Client: What chemical problem does this site on the Acinetobacter DUF4376 domain-containing protein pose for a binder?

Consultant: It is a helical surface that mixes small and greasy side chains with charged ones, including several arginines. A binder has to cover the nonpolar parts without burying a charge that has no partner. All the structures and binding outcomes here come from computation, and none is a measurement.

Client: The target sequence is: MISTENANFIVNGHGQLITQLSGGAEFISAHLSEGQFLTTKPKPDALSYWDFKLEDWLLAPQRPDAYSNFDFISKRWIDSRSLEEVKAQKWNEIKQMRDIREFGGFEYGGNWFDSDIKSQSRIATAAMLGVNVEWTLKDNSTINLNPDQLIELRTALANHINNTHELGRIARAKIAEASTKEEVDTVALV

The starting 64-residue minibinder is: MIEEARKFLDEIAENFREIAGDGEENEPLLKEVLKFMLSLWAFRNDVPDEEFQELLKIFGLDDD

Folding the sequences together gives this model.
Amino acid sequence: MISTENANFIVNGHGQLITQLSGGAEFISAHLSEGQFLTTKPKPDALSYWDFKLEDWLLAPQRPDAYSNFDFISKRWIDSRSLEEVKAQKWNEIKQMRDIREFGGFEYGGNWFDSDIKSQSRIATAAMLGVNVEWTLKDNSTINLNPDQLIELRTALANHINNTHELGRIARAKIAEASTKEEVDTVALV
Amino acid sequence: MIEEARKFLDEIAENFREIAGDGEENEPLLKEVLKFMLSLWAFRNDVPDEEFQELLKIFGLDDD
Repeated sequence: MISTENANFIVNGHGQLITQLSGGAEFISAHLSEGQFLTTKPKPDALSYWDFKLEDWLLAPQRPDAYSNFDFISKRWIDSRSLEEVKAQKWNEIKQMRDIREFGGFEYGGNWFDSDIKSQSRIATAAMLGVNVEWTLKDNSTINLNPDQLIELRTALANHINNTHELGRIARAKIAEASTKEEVDTVALV
Repeated sequence: MIEEARKFLDEIAENFREIAGDGEENEPLLKEVLKFMLSLWAFRNDVPDEEFQELLKIFGLDDD
């Protein structure tokens, strides 16, 4: 139904807005191409599509993220990223989790030790100096460590780093092997 | 790679001297700390063993 008093909305067969126009009936009719449909019902400001059964505008579901596009055929939000983009973003997430774990402390002898780069170098240095030291733990309490315990602490640190990075390599390989976005989404650090 | 490794080792050497002091008697100990920390750095950065051995030679950290 053409209206000369209100805006006319031209939609495709999926209810997607193609154009909005006003004017005389001949002008509006001339802009209606094959496979297009007209409504004069006001379109909401929010993302919406024309439902031909209800003869009304329906709102799209809430946008789930910044990278999805609404597909007017399926009426669903579709992840617009390529598989390569999803893989790259997952690997960056895994790298961040790996760094948090490496630098987030480790256990030796029932105690928790700091593992930031400075702490790592201090452990290596103390193990080489070969003296008794009073060591501040992650919870700020102290213990005494003898030279043999410092060598063991250095070994525990190396194992913590090696294990953490090996898990990252396993995750990276799983990302590379994935053939779908769903497969990439299942990859975790461990 | 070489420039990044040098920057990392400079930080480790600074930390060592802060703890152990600047004495010439500490240089063999510093060398061993640098070797250990470079091995961790190389592992962290997926450096193959052949390239790691080359880095050791470049920085004067090899056993000969």

How do they fit together?

Consultant: The binder's first helix lies along the target's Ile117, Lys118, Ser121, Arg122, Thr125 and Leu129. Its second runs from the target's Met128 and Ala124 across Ile161 to His165, and the loop that follows reaches the target's Arg169 and Arg172. Each design is compared with the baseline, meaning the best so far, which begins as the starting sequence.

Client: What does p.Glu32Ser do in the binder's second helix?

Consultant: It comes out behind in the prediction. Glu32 rests against the target's Met128, and serine still touches that residue, so the contacts don't explain the drop. Glutamate's charge or its greater tendency to form a helix may matter.

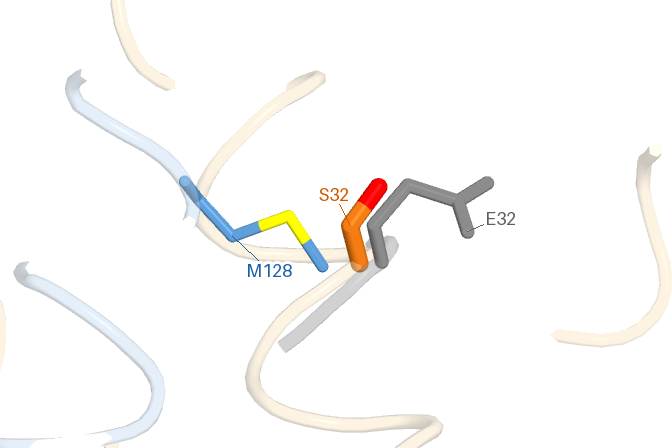
The p.Glu32Ser swap beside the target's Met128, with the old side chain gray, the new one orange and target residues blue. In every panel, a dashed line is a polar contact in that particular model; some don't hold up in repeat predictions, and the text doesn't count them.

Client: And p.Phe36Glu, one turn further along?

Consultant: That ranks about level, so the baseline stays. Phe36 lies against the target's Ala124 and Arg154, whereas glutamate forms a salt bridge with Arg154. The binder's Val33 and Met37 lose Ala124, and its Phe43 loses Asn162, while its Leu29 and Arg44 pick up Leu129 and Phe103, respectively. The gains plausibly offset the lost packing.

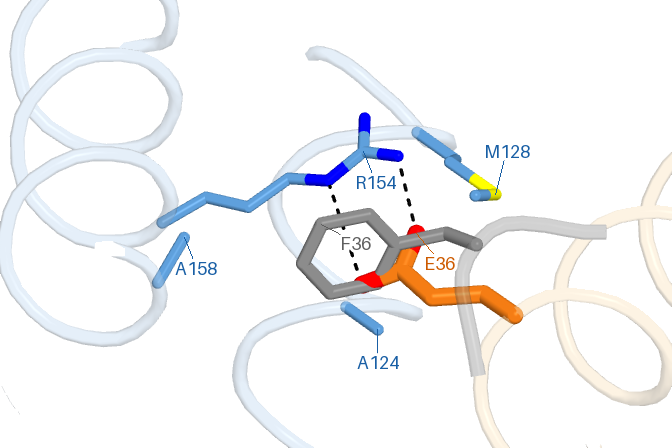
The p.Phe36Glu swap with the target's Ala124, Met128, Arg154 and Ala158.

Client: How does p.Phe16His fare in the first helix?

Consultant: The prediction is essentially unchanged, and the swap is not kept. Histidine preserves the phenylalanine's packing against the target's Thr125 and adds a hydrogen bond to it. However, the binder's Ala20 leaves Leu129 and its Val33 leaves Met128, which may cancel any benefit.

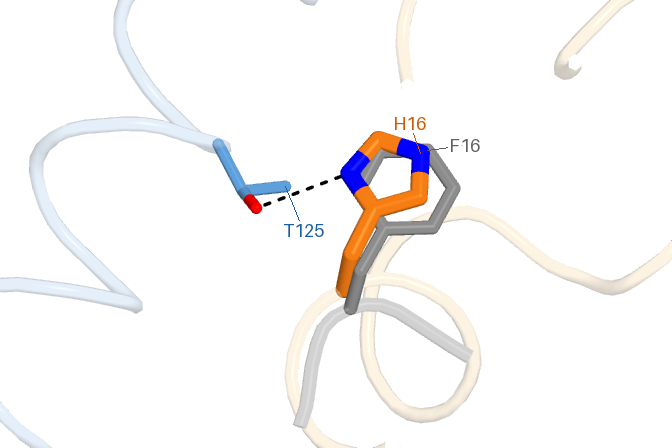
The p.Phe16His swap next to the target's Thr125.

Client: What about p.Met37Gln?

Consultant: It ranks far lower. Met37, in the second helix, nestles against the target's Gln120, Ser121 and Ala124, and with glutamine the binder has no reliably predicted placement. The side chains are similar in length, so I suspect the cost lies in burying a polar amide where a nonpolar chain fits.

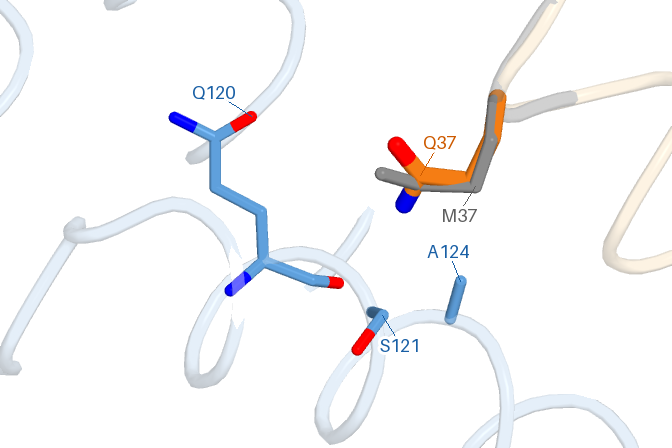
The p.Met37Gln variant laid onto the earlier design's pose, with the target's Gln120, Ser121 and Ala124.

Client: Where does p.Arg44Phe land?

Consultant: Far behind in the prediction. At the end of the second helix, Arg44 makes a salt bridge with the target's Glu102, hydrogen-bonds to Gln120 and leans on His165. Phenylalanine can supply neither polar interaction, which probably accounts for the result, though its pose is too uncertain to assign new contacts.

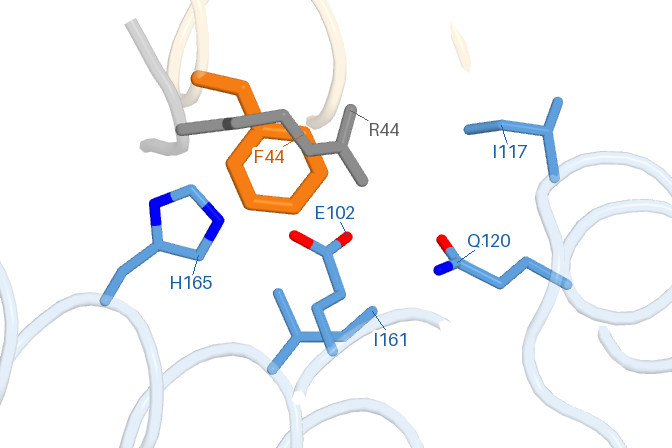
The p.Arg44Phe swap among the target's Glu102, Ile117, Gln120, Ile161 and His165.

Client: What happens with p.Phe36Ala?

Consultant: This design ranks lower. Alanine has no lasting contact with the target, giving up the ring's hold on Ala124 and Arg154. As with glutamate, the binder's Arg44 gains Phe103 while its Val33, Met37 and Phe43 lose contacts, but here no salt bridge is available to compensate.

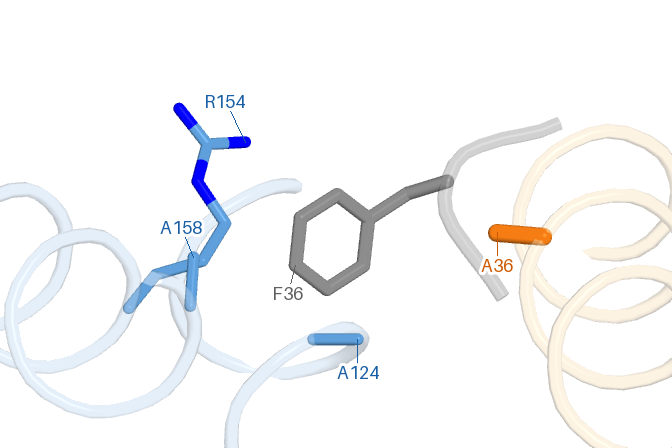
The p.Phe36Ala swap facing the target's Ala124, Arg154 and Ala158.

Client: And a charge reversal, p.Arg44Glu?

Consultant: It falls behind the baseline in the prediction. Glutamate hydrogen-bonds to the target's His165, but loses arginine's links to Glu102 and Gln120 and puts a negative charge near Asp99 and Glu102. Together with the phenylalanine result, that suggests this acidic patch wants a positive hydrogen-bond donor.

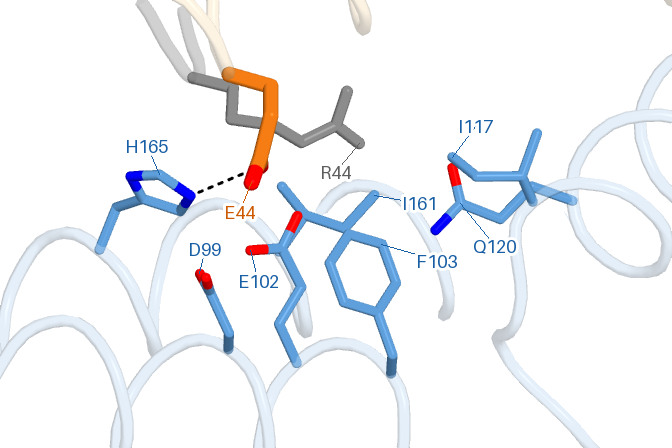
The p.Arg44Glu swap near the target's Asp99, Glu102, Gln120 and His165.

Client: How does p.Glu32Met compare?

Consultant: It ranks much lower. Methionine touches the target's Met128 just as glutamate does, so the contacts offer no explanation. Evidently a greasy neighbor on the target doesn't guarantee that a greasier side chain will improve the prediction.

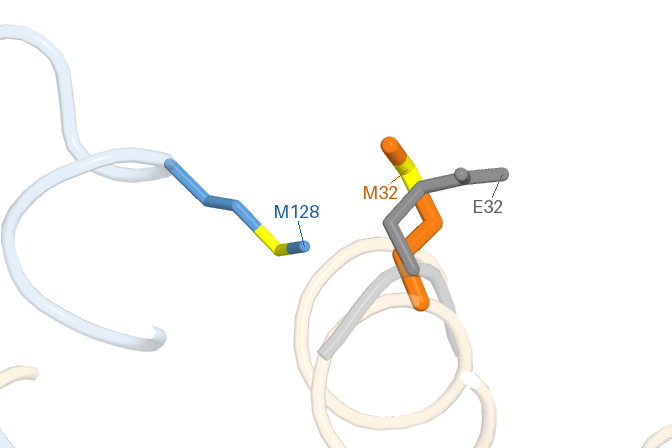
The p.Glu32Met swap alongside the target's Met128.

Client: In the loop, what is the effect of p.Asp46Ser?

Consultant: The design comes out behind in the prediction. Asp46 forms salt bridges with the target's Arg169 and Arg172, while the short, neutral serine makes no consistent contact. Losing the charge pairing is the likely cause.

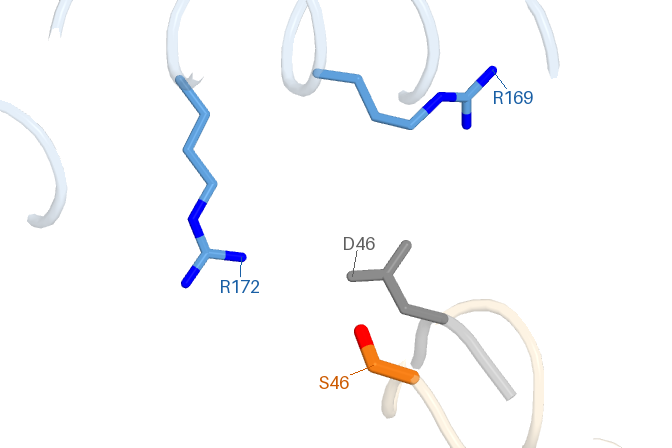
The p.Asp46Ser swap opposite the target's Arg169 and Arg172.

Client: What of p.Val33Trp, in the second helix?

Consultant: It ranks far below the baseline. Val33 fits against the target's Ala124 and Met128, and with tryptophan the modelled complex has no dependable arrangement. My inference is that the large ring cannot fit where the helices approach so closely.

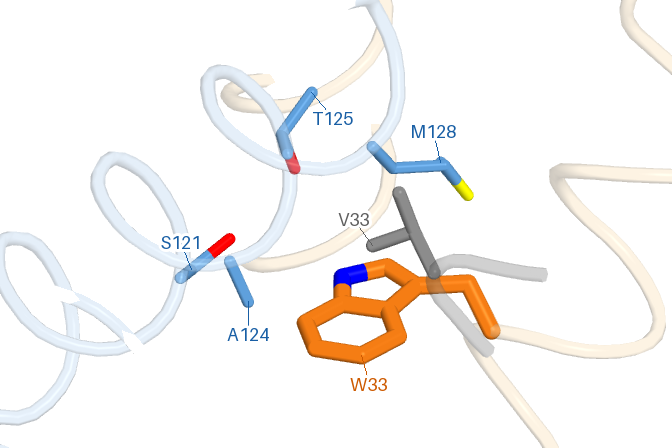
The p.Val33Trp swap with the target's Ser121, Ala124, Thr125 and Met128.

Client: How about p.Phe16Gln?

Consultant: That one ranks lower. Like histidine, glutamine both touches the target's Thr125 and hydrogen-bonds to it. The binder's Val33 gains Thr125 and its Arg44 gains Ile161, but along the first helix Phe8, Ile12 and Ala20 lose the target's Ile117, Ser121 and Leu129, respectively. A flexible amide may seat that helix less well than a flat ring.

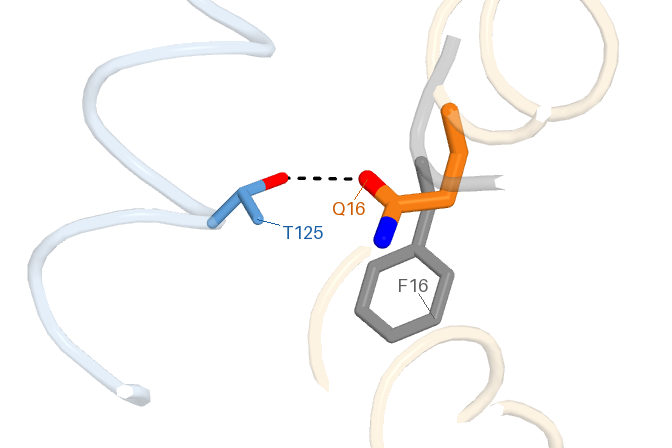
The p.Phe16Gln swap against the target's Thr125.

Client: What does the prediction make of p.Glu32Val?

Consultant: It comes out a long way behind. Valine keeps glutamate's contact with the target's Met128, but the binder's Val33 loses that residue and its Ala20 loses Leu129. All three replacements remove the charge, and the two nonpolar ones fare worst, so this position may favor polarity for reasons the contacts don't reveal.

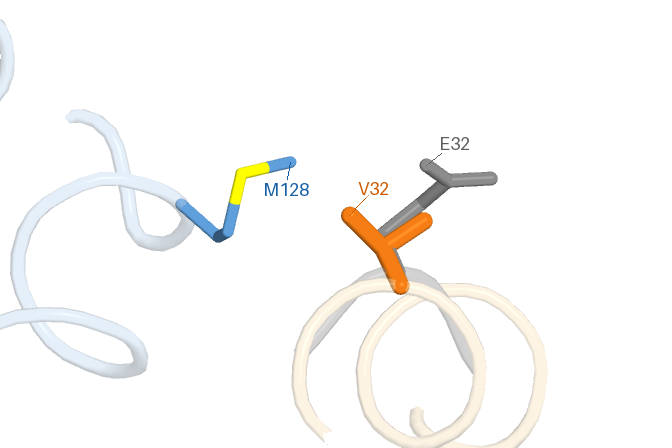
The p.Glu32Val swap beside the target's Met128.

Client: And p.Phe16Tyr?

Consultant: Tyrosine ranks lower. It lies on the target's Thr125 as phenylalanine does, leaving the loss unexplained by contacts. Since histidine is tolerated, polarity alone is an unlikely reason; perhaps the added hydroxyl makes the side chain too long.

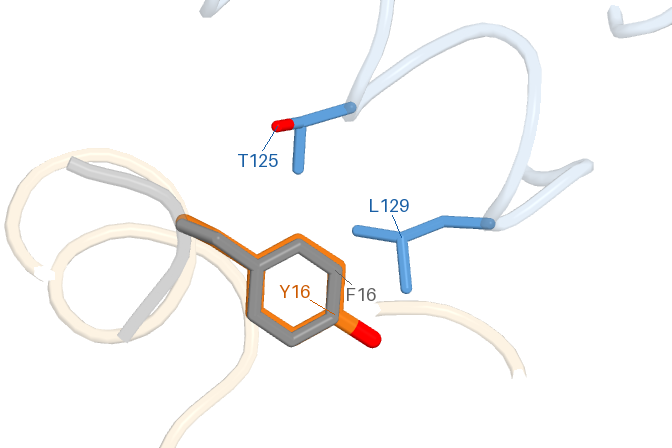
The p.Phe16Tyr swap near the target's Thr125 and Leu129.

Client: How does p.Phe36Leu turn out?

Consultant: Behind the baseline in the prediction. Leucine touches the target's Met128 instead of Ala124 and Arg154. Once again the binder's Val33 and Met37 lose Ala124, and its Phe43 loses Asn162. Being nonpolar seems insufficient here, and the ring's shape and reach toward Arg154 probably count.

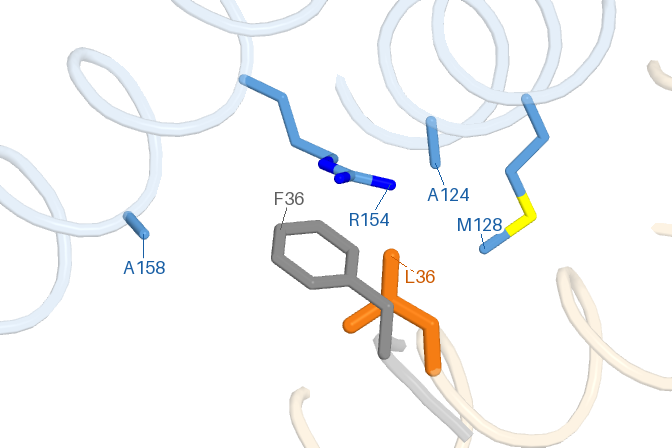
The p.Phe36Leu swap among the target's Ala124, Met128, Arg154 and Ala158.

Client: What does p.Asp46Glu do?

Consultant: It comes out ahead in the prediction and becomes the baseline. Glutamate retains aspartate's salt bridges with the target's Arg169 and Arg172, and also packs against Arg169. The extra methylene plausibly lets the loop meet the arginines more comfortably while keeping the charge that serine lacks.

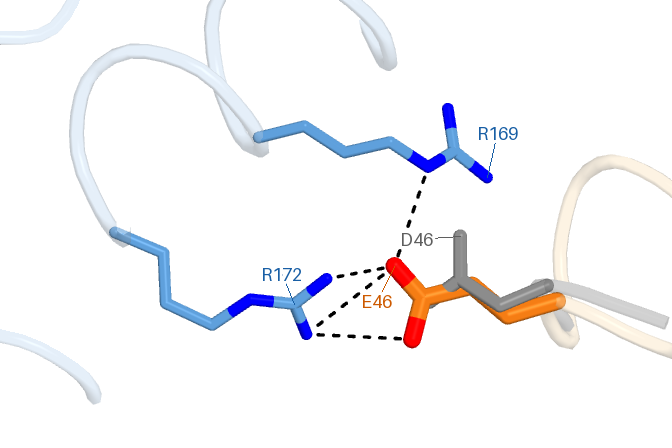
The p.Asp46Glu swap facing the target's Arg169 and Arg172.

Client: With Glu46 in place, what about p.Phe43Leu?

Consultant: It ranks higher, so the baseline now carries both swaps. In the preceding baseline, Phe43 on the second helix touches the target's Asn162, His165 and Arg169, with a backbone hydrogen bond to Arg169. Leucine keeps only Asn162 and His165. Lost contacts don't explain a gain, though the smaller side chain may fit this spot more easily.

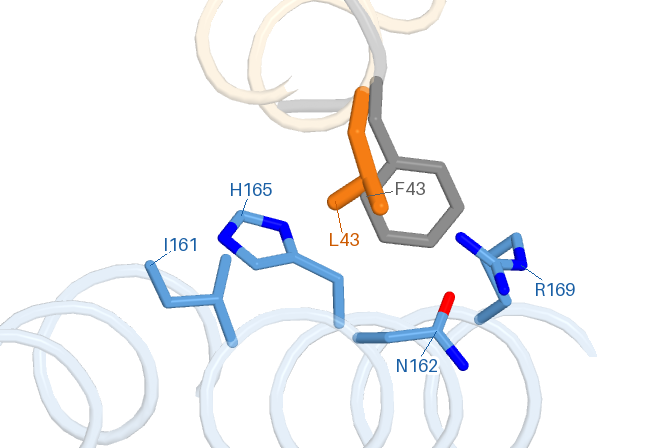
The p.Phe43Leu swap with the target's Ile161, Asn162, His165 and Arg169.

Client: And p.Phe36Glu on this baseline?

Consultant: This time it ranks lower and is dropped. Glutamate again pairs with the target's Arg154, but replaces a ring that now covers Ala158 as well as Ala124 and Arg154. The binder's Ile12 and Asn15 gain contact with Ser121, and its Arg44 with Phe103. Meanwhile its Met37 loses Ala124, its Leu43 loses Asn162, and its Arg44 loses the hydrogen bond to Gln120. The trade seems to cost more here, so a neutral swap need not stay neutral once other positions change.

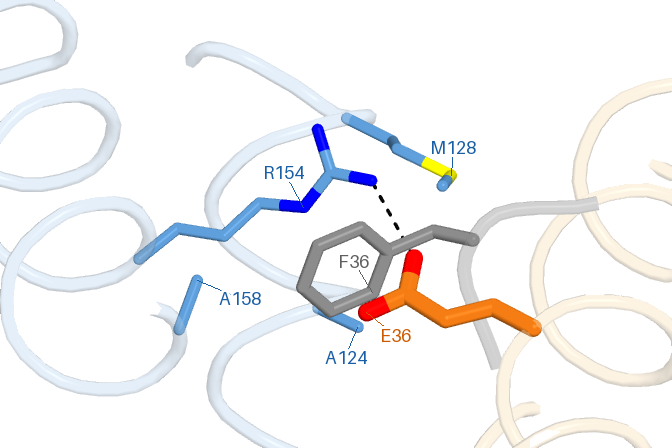
The p.Phe36Glu swap on the updated baseline, with the target's Ala124, Met128, Arg154 and Ala158.

Client: Which design is best overall?

Consultant: The one with p.Phe43Leu + p.Asp46Glu. It ranks far higher than the start, and its interface is predicted with confidence. In that complex, the binder's Glu46 keeps its salt bridge to the target's Arg172, though no longer to Arg169.

Its sequence is: MIEEARKFLDEIAENFREIAGDGEENEPLLKEVLKFMLSLWALRNEVPDEEFQELLKIFGLDDD

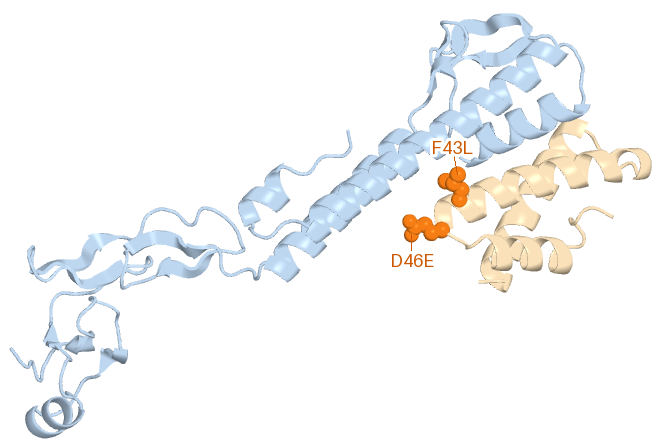
The whole final complex, with the target pale blue, the binder pale orange and the side chains changed by p.Phe43Leu + p.Asp46Glu as orange spheres.

Client: So what does this target want from a binder?

Consultant: The predictions favor a closely fitted nonpolar face with matched charges beside it. On the binder's second helix, that means compact Val33 and flexible Met37 around the target's Ala124, the Phe36 ring reaching Arg154 and Ala158, and leucine at 43 against Asn162 and His165. The binder's Arg44 should face the target's Glu102 and Gln120, and its position 46 favors an acid, preferably glutamate, near Arg172. Position 32 does best as glutamate, for unclear reasons.

On the first helix, the binder's position 16 suits phenylalanine or histidine over the target's Thr125. Its Phe8, Glu18, Ile19 and Ala20 also meet the target, as does Leu40 on the second helix, but no swap tests them.

The predictions most strongly disfavor tryptophan at binder position 33, glutamine at 37, phenylalanine at 44, and methionine or valine at 32. They also argue against an acid at 44, losing the charge at 46, giving up the ring at 36, and glutamine or tyrosine at 16.